The site considered here, on a CYTH domain-containing protein from Flavobacteriaceae, poses a problem of mixed chemistry. A loop and a neighbouring helical stretch present leucines and aromatic rings among backbone groups, an asparagine and lysines. A binder must cover the nonpolar surface while leaving the polar groups either paired or open to water.

Target sequence: MNVQTKYLEKIKAEKIFIDIYTDCFEESLYGFLVDFNDEFILLEKFTDLGQVDGISILKRENISRIRWAGNEIETASNFAHQEKKLKNIGDLKIDTISCILKTVQRTFGYVNISIQHVDNKACFIGEIEDMDEETVVMNEYGTYLSLDRKMLLLAMEDITKIEAGGHYEENLNKLFHKGS

Starting minibinder, 93 residues: SSEAAALQAIAELNREHNLSEEQIEDLQDLARAVMAYARENDLEIYQALPYLEEQNGKEIPGALVLVADEDGEEFVLQSRIVDGEIVVSRKQN

Predicted complex (target, then binder):
Amino acid sequence: MNVQTKYLEKIKAEKIFIDIYTDCFEESLYGFLVDFNDEFILLEKFTDLGQVDGISILKRENISRIRWAGNEIETASNFAHQEKKLKNIGDLKIDTISCILKTVQRTFGYVNISIQHVDNKACFIGEIEDMDEETVVMNEYGTYLSLDRKMLLLAMEDITKIEAGGHYEENLNKLFHKGS
Amino acid sequence: SSEAAALQAIAELNREHNLSEEQIEDLQDLARAVMAYARENDLEIYQALPYLEEQNGKEIPGALVLVADEDGEEFVLQSRIVDGEIVVSRKQN
């Protein structure tokens, strides 16, 4: 077992609140490590104030730094340990991007897809229409200034992160389902 | 949760999207109308999604607004400008 895997096992087992970085995308996330394998990490995501904000599934190869302890992180950790956990996270399968997309869609009713090597500021929130090993097709929700839902075709190889269950994502889902 | 919070959100949206002065004023008026409607009907506002729609060659703001009543029942309001008048109504499923 290499050093990284050893400490990921420890972080998961001891429920250590972490600050995890994908510096190539200029991004960091707070949360608890729920599961991981050779390719992926499943994080229960929190705000810097320790409030639950969904899940994030990241490619392990893009992780550059993991921090824990320290006063800033421990302050958020104390609030995060008091928060109610997301239900049904155990149903997520993180073996492949296809498994991730299928089980996230089934669990939450939508997906939030990022393609951070292509555009690190873009994310696409909506519902999967079809996919194969190379391609995913989705019906996007509307965004600010446009209610127009579009069909979007993405290459599976470009996907770097899949998220769901955050406050904005959940409210968007409700807006497009309760007001259809 | 207040007019000040709504005005701040509109200012942030303007910084990202270069809205006209008329569009900004319309968004502010729509926000005030939604808040008055929510107050009159004991609704909590959870999320607003402003949009632009084409009317007579102009892009006129509107909003979808997720709300909840005192019993926790969630539904969507639509705030629109129709013939120069602001209309707030419950959107049907």

Every structure and every effect on binding described here comes from computation, and none has been measured.

In the starting design, the binder's first strand spans the site. Gln47 meets the target helix, Leu49 lies between helix and loop, and Pro50 and Leu52 form backbone hydrogen bonds with target Leu145. The binder's first helix covers target Tyr144 and Leu145, while its second and third strands reach target Lys174 and Leu175. Each candidate is made from the best design so far, called the parent.

## Candidate 1: Q47F

Q47F: essentially no change in predicted binding. The phenyl ring lies against target Tyr168, Asn171 and Leu175, as the glutamine does, but cannot keep the hydrogen bond to Asn171. Added nonpolar surface may roughly offset that loss. The starting design remains the parent.

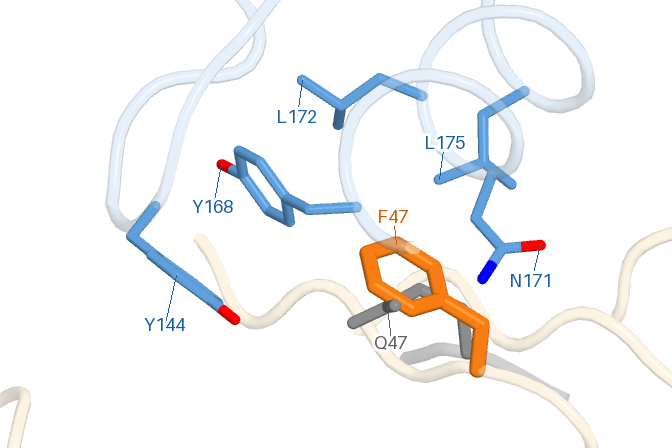
Q47F, with the old side chain in gray, the new one in orange, and target residues including Tyr168, Asn171 and Leu175 in blue. These views use one predicted model apiece and draw its polar contacts as dashes; the text follows the consensus of the predictions, so the two can differ.

## Candidate 2: L49I and E74T

Predicted binding, given L49I and E74T, drops sharply. In the parent, binder Leu49 sits among target Thr143, Tyr144, Leu147, Leu172 and Phe176, and binder Glu74, on the third strand, forms a salt bridge with target Lys174. Isoleucine branches nearer the backbone, and threonine lacks the charge. Either could be responsible, and the candidate has no reliable bound structure to inspect. Neither replacement is kept.

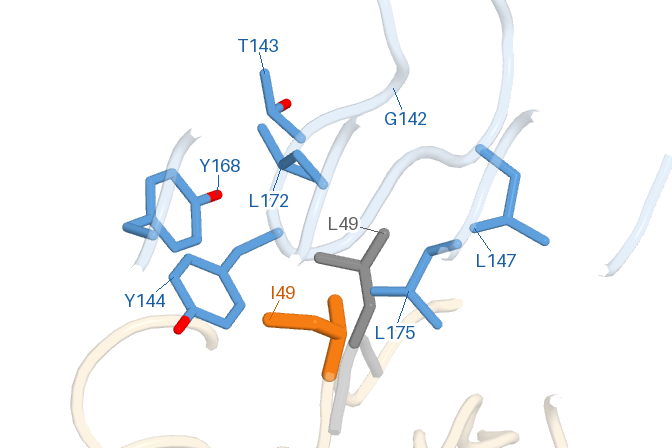
L49I laid onto the parent's pose, near target Thr143, Tyr144, Leu147 and Leu172.

## Candidate 3: L13R

Under L13R, predicted affinity for the target goes up. On the binder's first helix, leucine touches target Tyr144 and Leu145, whereas arginine touches only Tyr144. Nearby, binder Asn14 gains a hydrogen bond to that tyrosine, His17 settles against it, and Pro50 meets target Leu145, although binder Leu49 loses target Thr143 and Tyr144. The benefit plausibly comes from a better seating of the helix around the tyrosine. This candidate becomes the parent.

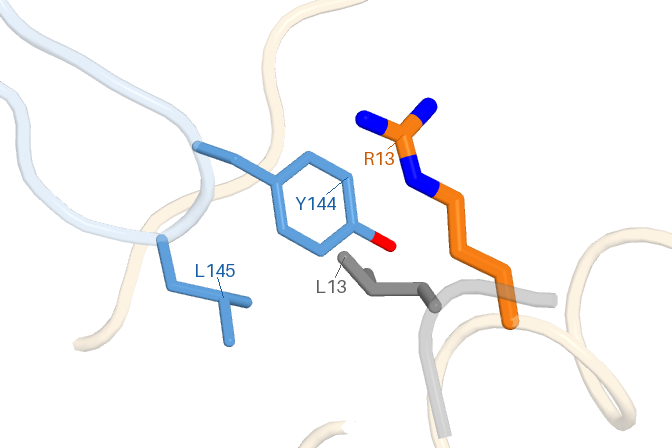
L13R beside target Tyr144 and Leu145.

## Candidate 4: L52M and N93T

L52M with N93T: a much worse predicted binder. Binder Leu52 makes a backbone hydrogen bond with target Leu145, while the terminal Asn93 only grazes target Lys178 and Ser180. Methionine retains the same backbone groups, so these contacts do not explain why the candidate cannot be placed with confidence. The pair is discarded.

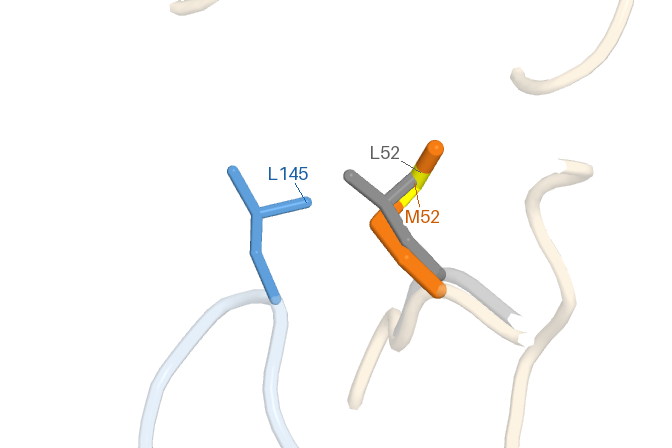
L52M superimposed on the parent's pose, beside target Leu145.

## Candidate 5: R13K and Y46I

Given R13K and Y46I, computed binding falls steeply, and no dependable complex emerges. Lysine keeps the charge of binder Arg13 but lacks the flat guanidinium group that may suit target Tyr144. Binder Tyr46 only brushes target Asn171, though it could help support the first strand. The two effects cannot be separated, and the parent stands.

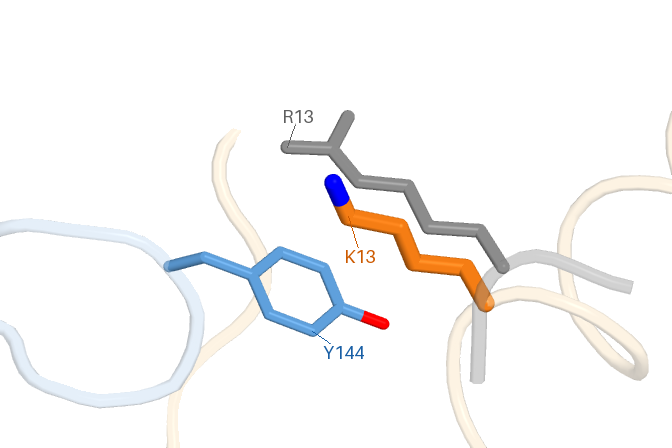
R13K next to target Tyr144.

## Candidate 6: E74W

Under E74W, modelled affinity goes far down. Binder Glu74 lies against target Lys174 and Lys178 and pairs with the charge of Lys174. A bulky, neutral indole cannot form that salt bridge, a likely reason for the loss, although the candidate's position on the target is uncertain. Glutamate stays.

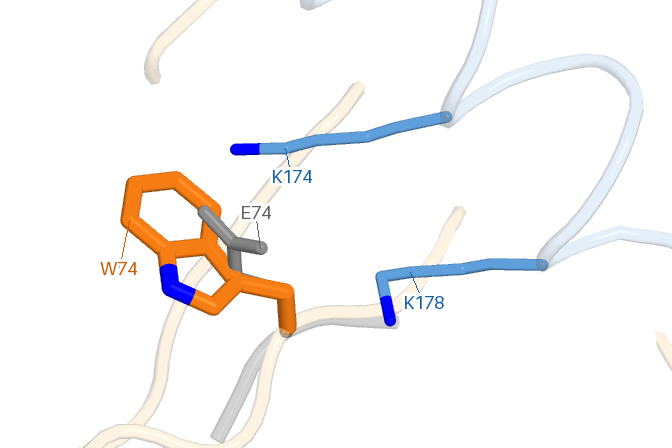
E74W overlaid on the parent's pose, with target Lys174 and Lys178.

## Candidate 7: Q47K

Q47K: a far weaker binder in prediction, with no well-defined pose. Binder Gln47 rests on target Tyr168, Asn171 and Leu175. Lysine would bring a full charge into this partly nonpolar patch, probably at a cost in lost hydration that neutral glutamine and phenylalanine avoid. The replacement is dropped.

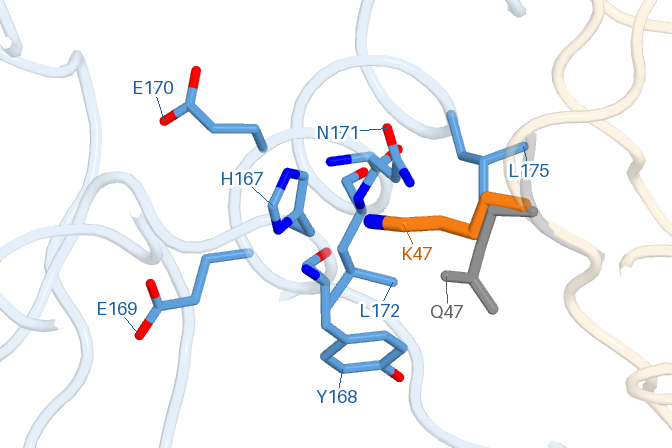
Q47K laid onto the parent's pose, facing target Tyr168, Asn171 and Leu175.

## Candidate 8: Y51L

Expected binding, given Y51L, drops greatly. Tyr51, on the binder's first strand, covers target Leu147. Leucine is also hydrophobic, so the ring's breadth or shape may be what matters, though no trustworthy complex is available to check this. Tyrosine is retained.

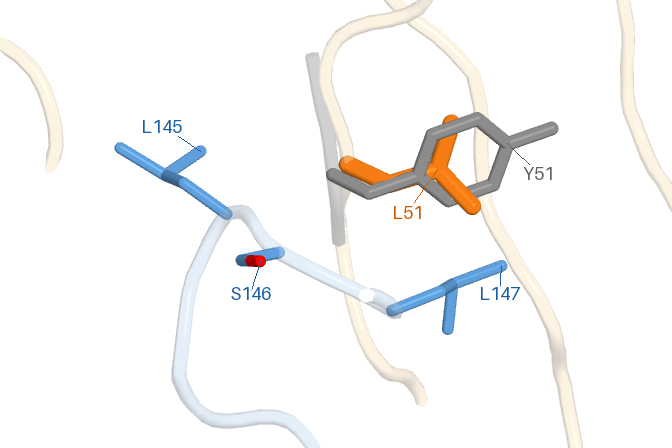
Y51L alongside target Leu145, Ser146 and Leu147.

## Candidate 9: L66M

Under L66M, predicted affinity goes down sharply, and the binding mode is unresolved. Leu66, on the binder's second strand, contacts target Asn171, Lys174 and Leu175. Flexible, unbranched methionine may fit less snugly, but the contacts do not account for so large an effect from so mild a replacement. The parent is unchanged.

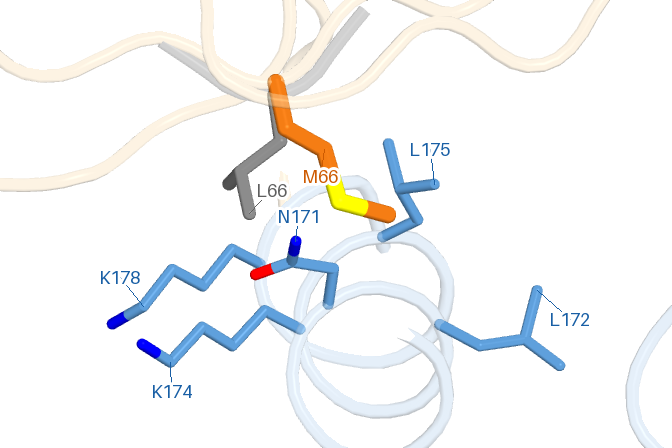
L66M superimposed on the parent's pose, near target Asn171, Lys174 and Leu175.

## Candidate 10: Q47F

Q47F, now in a parent carrying Arg13: a better predicted binder. The ring keeps the glutamine's neighbours, target Tyr168, Asn171 and Leu175. Binder Leu49 gives up target Leu147 and gains Thr143, Leu172 and Leu175, while binder Leu66 loses target Asn171 and Leu175.

In this parent, Gln47 already lacks its hydrogen bond to the target, so phenylalanine may add nonpolar burial without the sacrifice it makes in candidate 1. The value of a replacement can thus depend on its background. Phe47 is carried forward with Arg13.

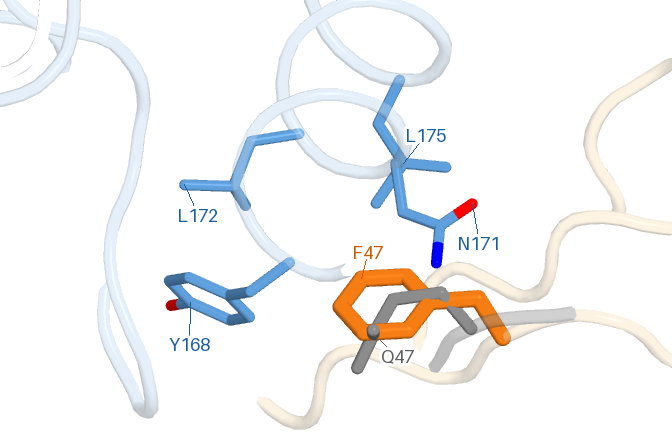
Q47F against target Tyr168, Asn171, Leu172 and Leu175.

## Candidate 11: Y51I

Modelled binding, given Y51I, falls a long way. Binder Tyr51 now reaches target Leu145 and Leu147, but isoleucine reaches only Leu147. Binder Pro50 also loses its packing against target Leu145, and binder Leu49 parts from target Leu172. Together with Y51L, this suggests that a smaller aliphatic side chain cannot stand in for the ring along the loop. Tyr51 stays.

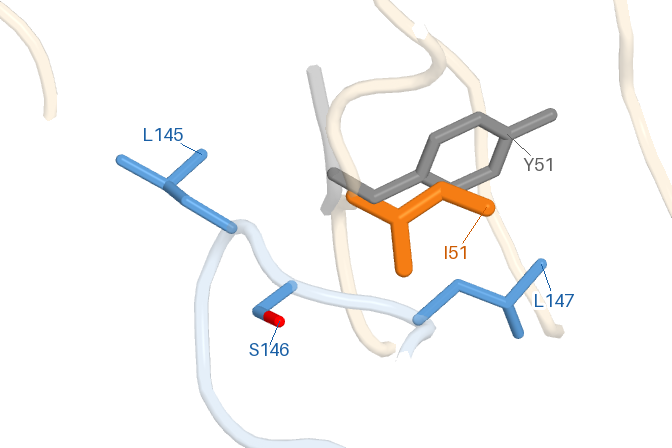
Y51I beside target Leu145, Ser146 and Leu147.

## Candidate 12: F47Y and P50L

Under F47Y and P50L, computed affinity goes down steeply. Binder Tyr47 keeps the same target neighbours as phenylalanine. Binder Leu50, however, scarcely reaches target Tyr144 and loses both the packing and the backbone hydrogen bond that proline makes with target Leu145. Proline's rigidity may hold its carbonyl in place for that bond, but a penalty from the new hydroxyl at position 47 cannot be excluded. Both are set aside.

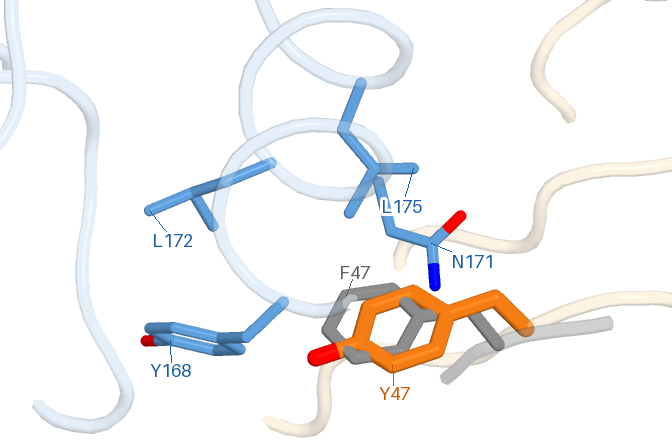
F47Y among target Tyr168, Asn171, Leu172 and Leu175.

## Candidate 13: L49D

L49D: a much poorer binder by prediction, lacking any convincing placement. Binder Leu49 is surrounded by target Thr143, Tyr144, Leu172, Leu175 and Phe176. Aspartate would put a carboxylate in this largely hydrophobic hollow with no countercharge, which is presumably very costly. Leucine is kept.

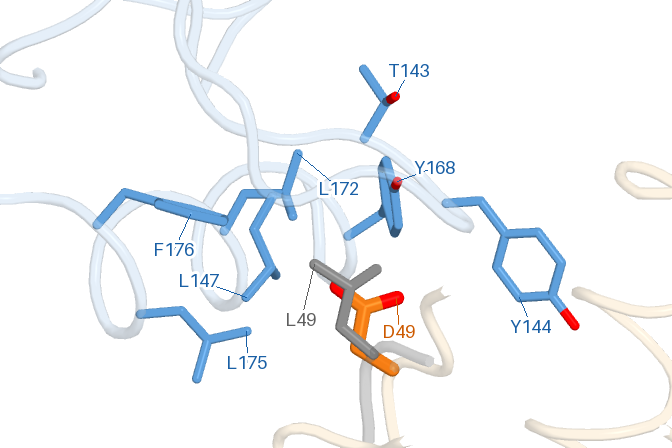
L49D overlaid on the parent's pose, amid target Tyr144, Leu172, Leu175 and Phe176.

## Candidate 14: A5E and N14G

Predicted binding, given A5E and N14G, rises. Both lie in the binder's first helix, where position 5 has no persistent target contact before or after. Gly14 hydrogen-bonds to target Tyr144 through its backbone, in place of the bond from Asn14, and binder Phe47 additionally reaches target Leu172. Removing the side chain may let the tyrosine approach more closely, while Glu5 could act through charge or helix stability. Neither can be credited alone, and both enter the new parent.

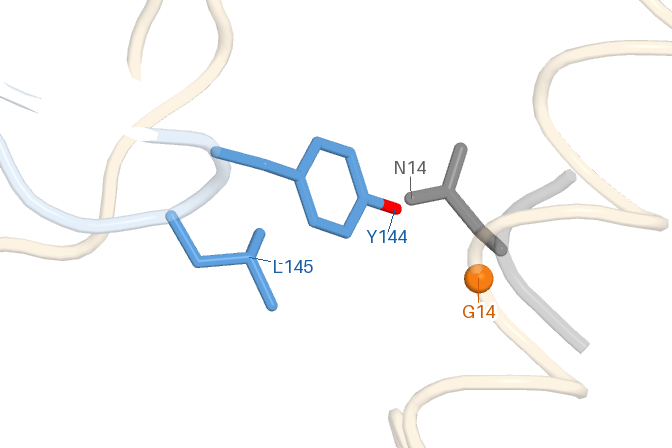
N14G near target Tyr144 and Leu145.

## Candidate 15: E74Y

Under E74Y, expected affinity goes down heavily, and no reliable pose is found. Tyrosine cannot reproduce the salt bridge from binder Glu74 to target Lys174. Threonine, tryptophan and tyrosine differ in shape but all remove the charge, making its loss the simplest shared explanation. Glu74 remains.

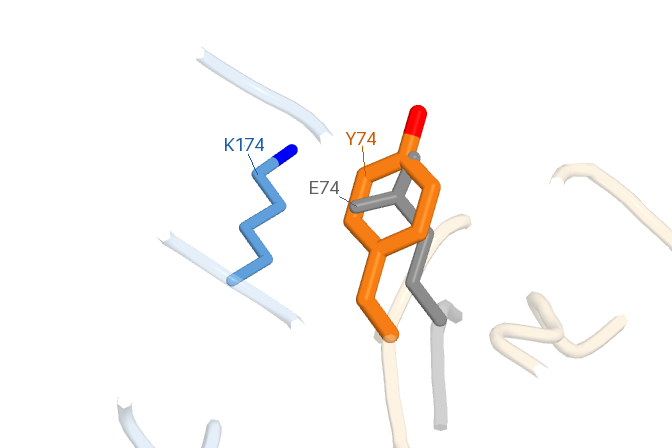
E74Y next to target Lys174.

## Candidate 16: V76K

V76K: little change in predicted binding. On the binder's third strand, lysine preserves valine's contact with target Leu175 and adds a hydrogen bond to its backbone. Binder Tyr46 and Leu66 gain contact with target Asn171, but packing is lost between binder Tyr51 and target Ser146, and between binder Glu74 and target Lys174. Gains and losses appear to cancel, and the parent keeps valine.

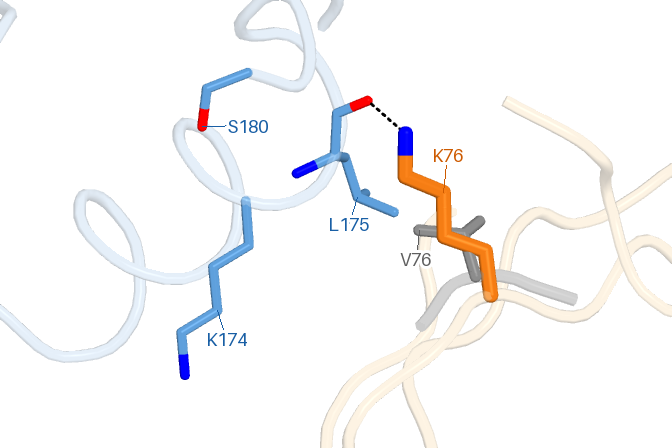
V76K with target Lys174, Leu175 and Ser180.

## Candidate 17: L19G

Computed binding, given L19G, drops sharply. Leu19, in a binder loop, rests against target Leu145, and glycine makes no lasting target contact. Binder Leu52 picks up contact with Leu145, apparently without compensating. Reduced cover of the target leucine and a looser binder loop may both contribute. Leu19 is retained.

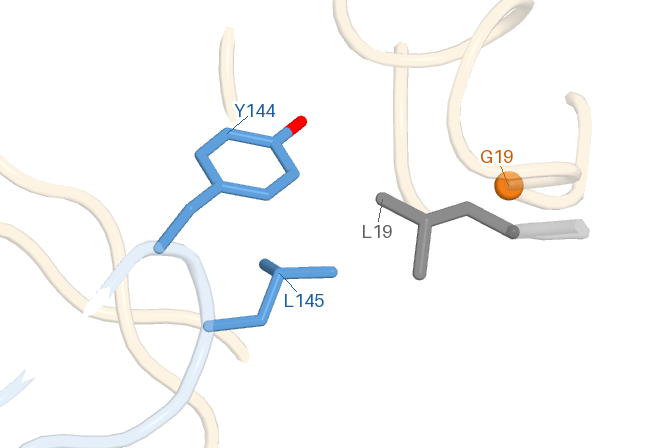
L19G beside target Tyr144 and Leu145.

## Candidate 18: H17F and L66H

Under H17F and L66H, modelled affinity goes far down. In the parent, binder His17 lies on target Tyr144 and Leu145, and binder Leu66 on target Lys174. Phenylalanine could crowd the loop, and histidine, like methionine earlier, may be a poor match for leucine's shape. With paired replacements and no credible complex, the cause stays open. Neither is adopted.

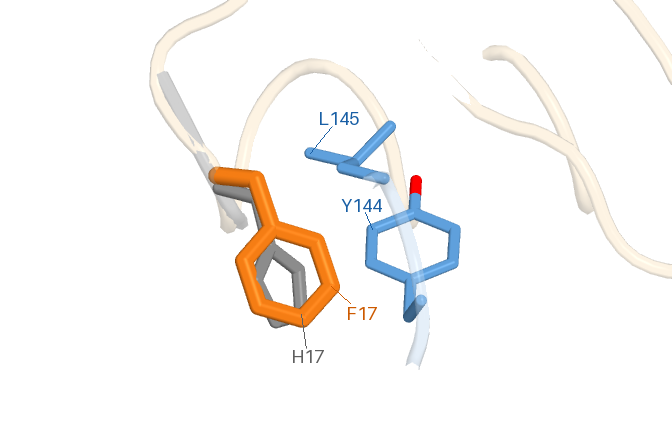
H17F laid onto the parent's pose, against target Tyr144 and Leu145.

## The resulting design

The best design is candidate 14, which carries A5E, L13R, N14G and Q47F. It is predicted to bind far better than the starting design, and its interface is modelled with confidence.

Final sequence: SSEAEALQAIAERGREHNLSEEQIEDLQDLARAVMAYARENDLEIYFALPYLEEQNGKEIPGALVLVADEDGEEFVLQSRIVDGEIVVSRKQN

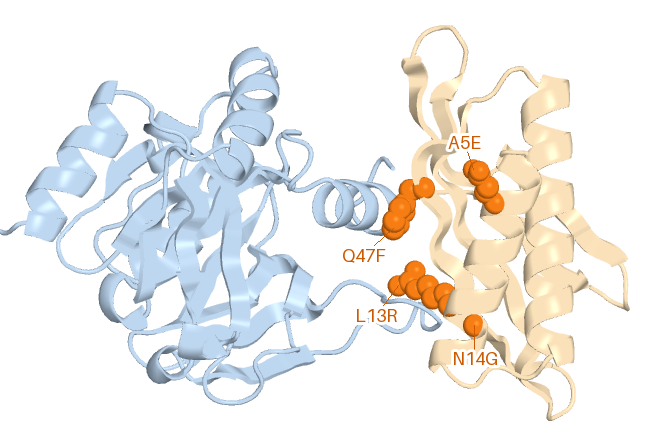
The whole final complex, with the target in pale blue, the binder in pale orange and side chains that differ from the start as orange spheres.

The predictions favor an interface built on the binder's first strand, with phenylalanine at 47 and leucine at 49 against the nonpolar face of the target helix, and Pro50, Tyr51 and Leu52 supplying backbone pairing and aromatic cover along the target loop. Around target Tyr144 and Leu145, they favor binder Arg13, His17 and Leu19, along with Gly14, which is tested only together with Glu5. Target Lys174 is best met by leucine at binder position 66 and a negative charge at 74, while position 76 accepts valine or lysine.

They disfavor lysine at 47, aspartate at 49, aliphatic substitutes for Tyr51, methionine at 66, glycine at 19 and neutral replacements for Glu74. With less certainty, because the evidence comes from paired replacements, they also argue against altering Pro50 or Leu52, which pair with the target's backbone.